Researcher: The target is a DUF3768 domain-containing protein from Hyphomicrobiales.

Target sequence: MLNDTNTATIRSLNDGFRRNLVFGGTVLLTQGVTCLEPDRLAELLEAVRTFDSFTPDNDPHGEHDFGAIDQNAVRYFWKIDYYDLSKKAYSPDPANSTVTQRVMTIMRADEY

Starting minibinder sequence: SNRLPGETSPEELAEIFSKLAEEAGFTVEKVEILKDEKGDALIILYFKKGGEAYEFVFYRLYSQ

Backbone model:
């Protein structure tokens, strides 16, 4: 069984960051995303912010750190990775925001 | 520069994220856009809420 307290904290930090996109992490946008016109990019960002389609198959650890969005016949992924503060290694404790740099990458599925 | 017609520029990204910050209750005080030789851009928003200062960083990547 997963550590419910630690996992719930990670999920809360991920959800909080995802829902606003401006606090709690860094956002990376690939060329496949920035090639969109501003209105289409804003729509994709809104779909990320409101994403709630987590399932045991696509979110087996319950962390809410990955999702797929279909928009205008194109599939996009968003993914949160946890780094240490130097961004050179995996975070020593993803449940502790003071030692973690969260990085969300938003990309076309074919860029992954 | 590799900007295509209709694509979102680093300046337009900064505007989009500034609007998101304001919707979340922050005041955007400054925006910095730093471009590298590869055409990647680092965009830094400096914003405040409740007397505390924050910064938000995001990137536009040309290569993966």

All structures and binding outcomes here are computed predictions, not assay measurements.

The first mutant is E12Q, in the binder's first helix, where the glutamate rests against target P38. What happens without the charge?

Modeller: The change is predicted to be neutral, so the parent sequence stays. Q12 still meets P38, although binder L61 loses a backbone hydrogen bond to target Q31. Contact with the proline probably doesn't depend on charge.

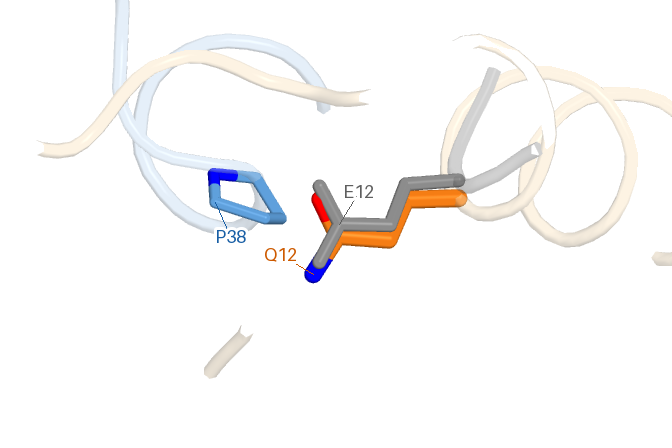
E12Q beside target P38, with the old side chain in gray, the new one in orange and the target in blue. Throughout, dashed lines are the polar contacts of just the one model drawn; the text goes by what most predictions agree on, which may be fewer bonds.

Researcher: Binder F58, in the third strand, lies against target V27. How does F58I fare?

Modeller: It outperforms the starting design in silico and becomes the parent sequence. I58 touches target L29 instead, and binder F26 gains contact with target V22. The smaller, branched side chain may fit this hydrophobic strand surface more comfortably.

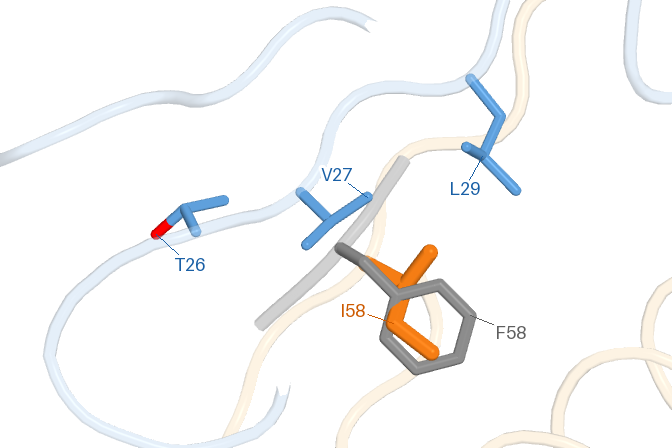
F58I with target T26, V27 and L29.

Researcher: On the same strand, binder F56 touches target L21, V22 and V27. What about F56I?

Modeller: That is predicted to be deleterious, and F56 stays. I56 reaches only V22, while binder I58 loses target L29 and binder S63 loses target Q31. Looser packing along the strand may be the cost in this parent sequence, though that doesn't establish a need for the ring.

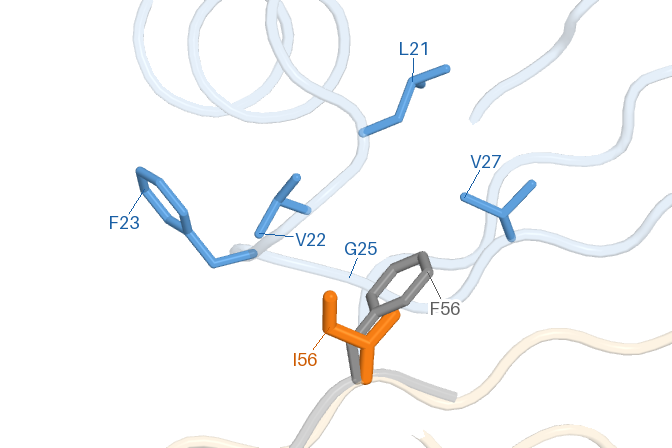
F56I with target L21, V22, F23, G25 and V27.

Researcher: I16W changes a binder helix residue that leans on target P38. What is the result?

Modeller: The mutant underperforms by a wide margin in silico and is dropped. W16 contacts target L21, A42 and L45. Around it, binder L13 gains target L41, binder F17 trades target V27 for L21, and binder E12 loses P38. The bulky indole probably disturbs how the helix sits, despite the new contacts.

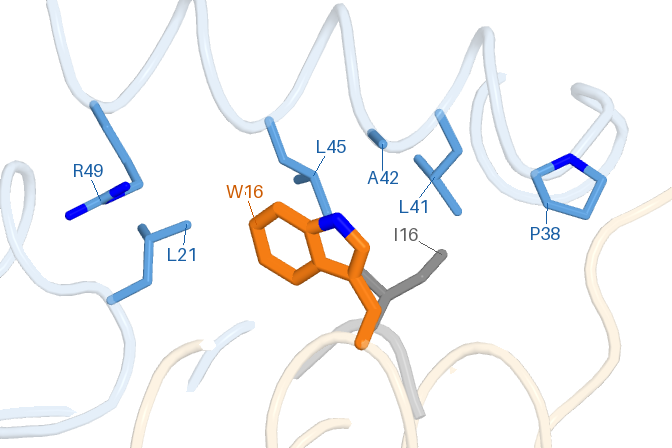
I16W with target L21, P38, L41, A42, L45 and R49.

Researcher: Binder L61, in the third strand, touches target L28 and forms backbone hydrogen bonds with target L29 and Q31. What does L61S do?

Modeller: It comes out level in silico and isn't kept. Serine preserves those bonds but gives up L28, and binder F47, Y59 and S63 lose contact with target V22, T26 and Q31, respectively. The backbone pairing may matter more here than the side chain.

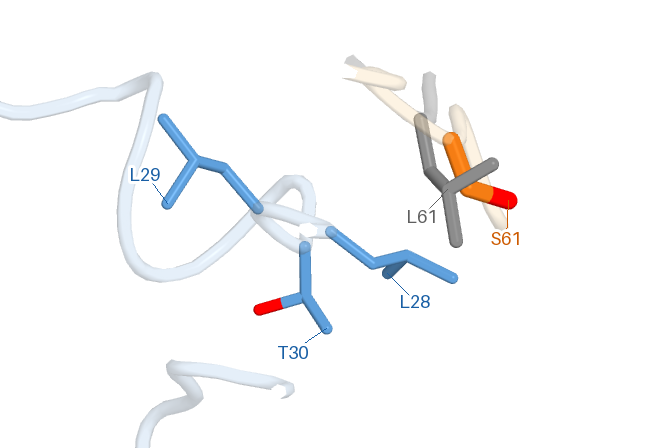
L61S with target L28, L29 and T30.

Researcher: F56Y adds a hydroxyl to the binder ring that sits against target L21, V22 and V27. How does it compare?

Modeller: It underperforms the parent sequence in silico, so phenylalanine remains. Y56 hydrogen-bonds to the L21 backbone and touches L21 and V22, but no longer V27. Binder V57 loses its backbone bond to V27, and binder I58 loses target L29. Accommodating the hydroxyl may pull the paired strands out of position.

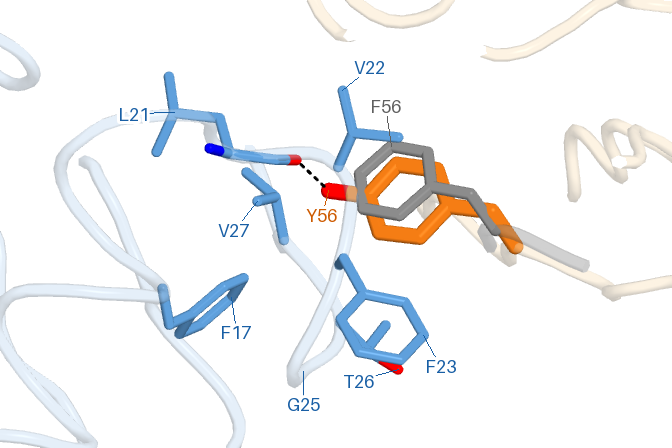
F56Y amid target residues including L21, V22 and V27.

Researcher: In the binder's C-terminal loop, S63 touches target Q31 and hydrogen-bonds to it through its own backbone. And S63Y?

Modeller: The prediction is neutral, and the parent sequence stands. Y63 makes no lasting contact with the target, and binder Y59 loses target T26. The serine's interactions therefore seem to contribute little.

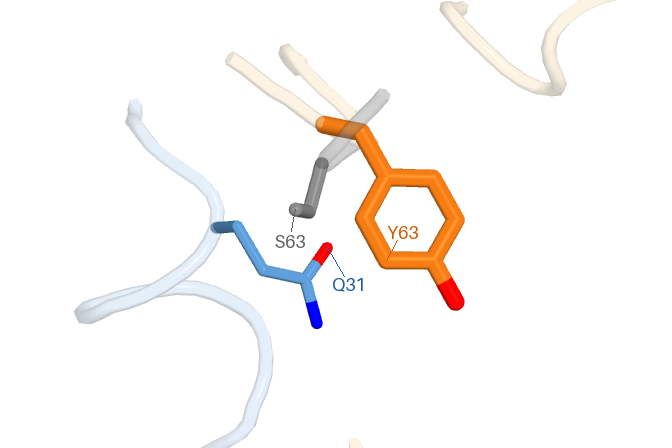
S63Y with target Q31.

Researcher: L61I returns to the binder leucine that contacts target L28 and pairs with the backbone of L29 and Q31. What does the isomer do?

Modeller: It makes no appreciable difference in silico, so leucine stays. I61 keeps the L28 contact and the L29 bond but loses the Q31 bond. Binder R60 gains a hydrogen bond to target T34, while binder F47 loses target V22. As with serine, the position appears tolerant.

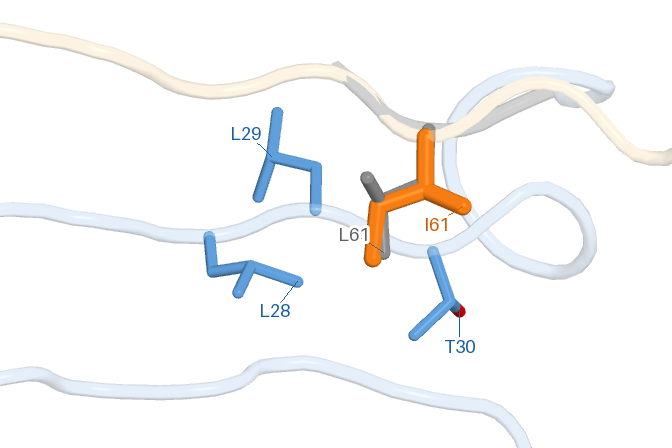
L61I with target L28, L29 and T30.

Researcher: Binder A21, in the first helix, faces target V22 and touches it. What comes of A21E?

Modeller: It is predicted to be strongly deleterious and is discarded. E21 still touches V22, but binder L20 loses target L21, binder F26 loses V22, and binder F17 shifts from target V27 to L21. Binder L13 and I16 gain target L41. A longer, charged side chain probably crowds this hydrophobic spot, and burying a carboxylate without a partner is costly.

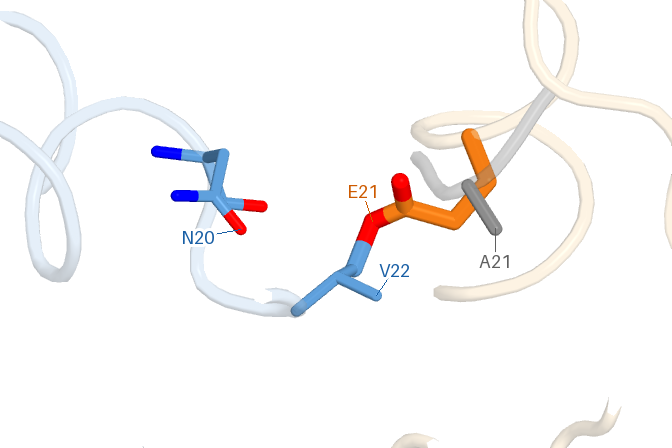
A21E with target N20 and V22.

Researcher: In the binder's N-terminal loop, G6 shares a backbone hydrogen bond with target E37. How does G6N turn out?

Modeller: Mutant and parent sequence perform alike in silico, and glycine is retained. N6 rests against E37 without that bond. Binder F26, Y59 and S63 also lose target V22, T26 and Q31, respectively. The contacts don't explain why these losses are tolerated.

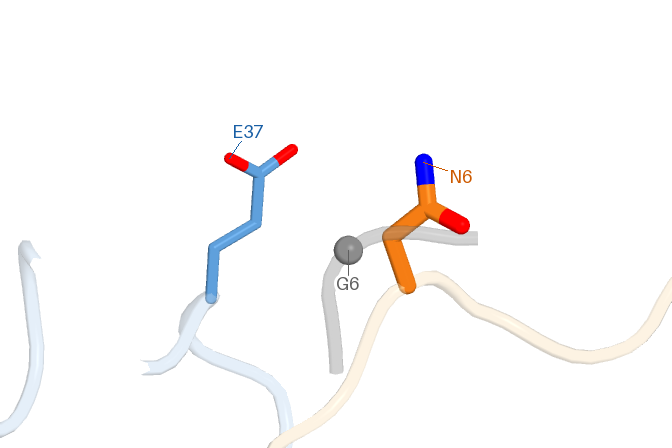
G6N with target E37.

Researcher: Binder V57, in the third strand, touches target T26 and pairs with the backbone of target V27. What is predicted for V57K?

Modeller: The change is predicted to be beneficial and joins F58I in the parent sequence. K57 keeps the backbone bond, without the T26 contact in this model, and binder I58 gains V27. Lysine may suit a partly exposed position while letting its neighbour settle. No salt bridge appears, so the reason is uncertain.

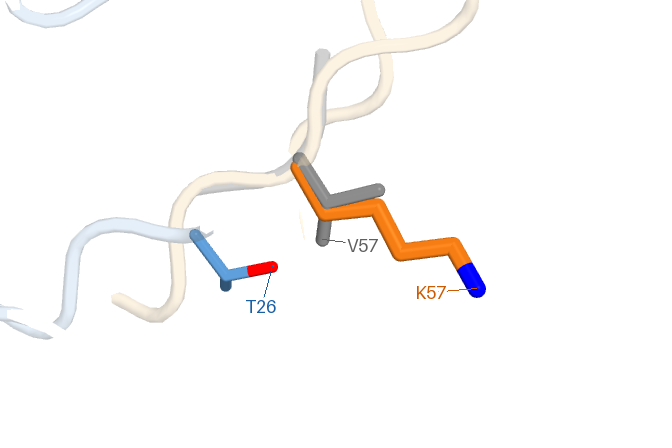
V57K with target T26.

Researcher: Further along that strand, binder R60 lies against target T34. What happens with R60A?

Modeller: This mutant outperforms the parent sequence in silico, and the change is carried forward. A60 only grazes target L29 and T34. However, binder L61 gains contact with target T30 and a hydrogen bond from its backbone to T34, and binder L13 gains target L41. Binder I58 loses target V27, and binder Y59 loses target T26. Removing the long arginine plausibly lets this end of the strand sit closer.

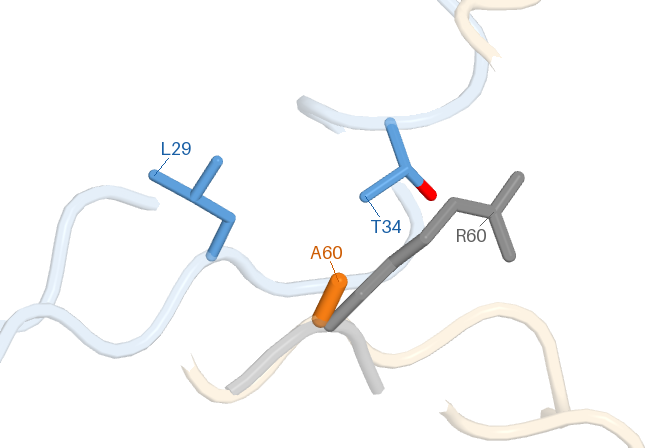
R60A with target L29 and T34.

Researcher: E12F replaces the binder helix glutamate that touches target P38 with an aromatic ring. What is the effect?

Modeller: It is predicted to be neutral and isn't adopted. F12 meets P38, while binder I16 loses its contact with that proline. Glutamate, glutamine and phenylalanine all make the contact, which suggests little chemical preference here.

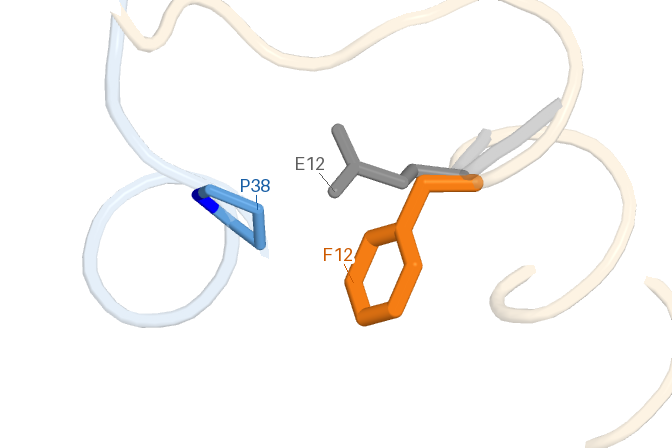
E12F with target P38.

Researcher: Binder F56 still spans target L21, V22 and V27. How does F56V do?

Modeller: It roughly matches the parent sequence in silico, and F56 stays. V56 touches only V22, while binder I58 gains V27. Isoleucine at 56 has similarly limited reach yet underperforms, so ring loss alone can't explain both outcomes. I58 may compensate now that V57K/R60A is present, but the side chain and the background both differ between those mutants.

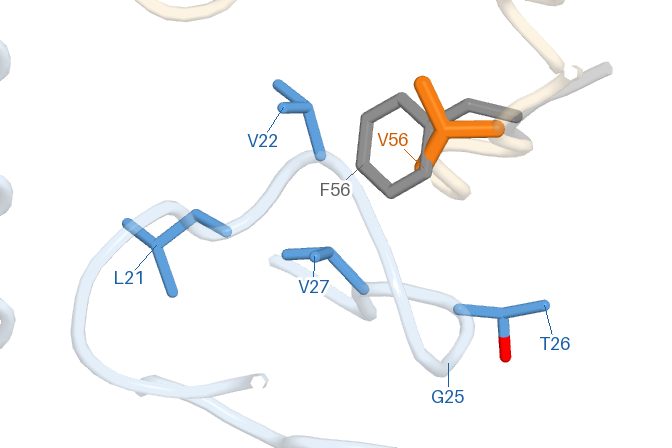
F56V with target L21, V22, G25, T26 and V27.

Researcher: Binder Y59, in the third strand, contacts target L28 and makes backbone hydrogen bonds with target V27 and L29. What about Y59I?

Modeller: The predicted effect is neutral, leaving tyrosine in place. I59 keeps the bonds and the L28 contact, and also touches target T26. Isoleucine favors strands and apparently covers L28 well enough.

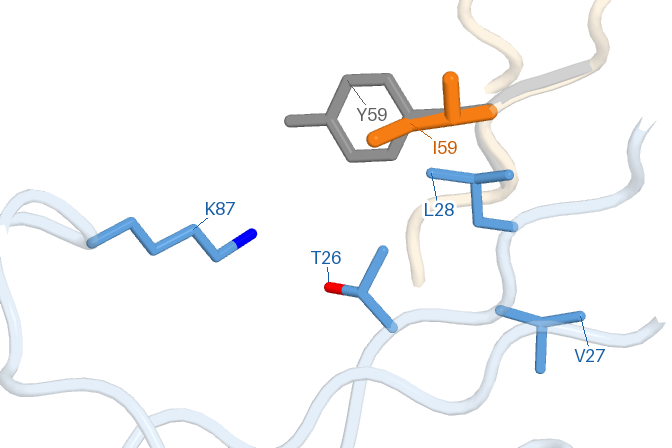
Y59I with target T26, V27, L28 and K87.

Researcher: G6S alters the binder loop glycine whose backbone bonds to target E37. How does serine compare?

Modeller: There is no clear change in silico, so the parent sequence holds. S6 loses the bond and merely brushes target C35, L36 and E37. Together with G6N, this suggests that the bond is dispensable.

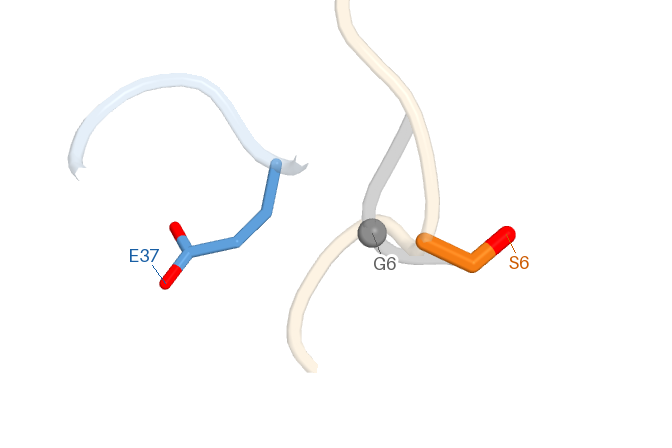
G6S with target E37.

Researcher: Which design is best overall?

Modeller: V57K/F58I/R60A, which far outperforms the starting design in silico and has a confidently predicted interface.

Its sequence is: SNRLPGETSPEELAEIFSKLAEEAGFTVEKVEILKDEKGDALIILYFKKGGEAYEFKIYALYSQ

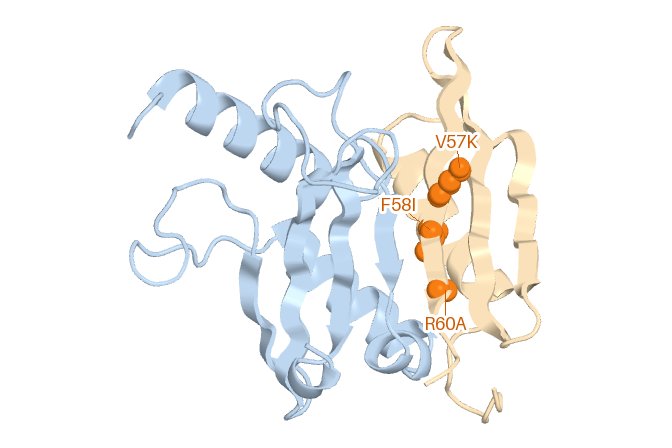
The whole final complex, with the target in pale blue, the binder in pale orange and the V57K/F58I/R60A side chains as orange spheres.

Researcher: What does this target want from a binder?

Modeller: The predictions favor a paired strand with closely fitting hydrophobic residues beside it. Binder K57, Y59 and L61 hydrogen-bond to the backbone of target V27, L29 and Q31. Side chains at 59 and 61 have some latitude, while lysine is favored over valine at 57, isoleucine over phenylalanine at 58, and alanine over arginine at 60.

On the binder helix, nonpolar L13, I16, F17, L20 and A21 cover target L21, V22, V27, L29, P38, L41 and L45. Binder aromatics F26, F47, Y54 and F56 gather around target V22 and F23. Binder T8 bonds to the backbone of target T34 and L36, and binder E23 forms a salt bridge with target R49, although no mutant tests either position. Binder positions 6, 12 and 63 tolerate the changes tried.

Above all, the predictions favor keeping a moderate aliphatic side chain at 16 and a small, uncharged one at 21, avoiding tryptophan and glutamate there, respectively. At 56 they favor phenylalanine over isoleucine or tyrosine, with valine tolerated in the final background.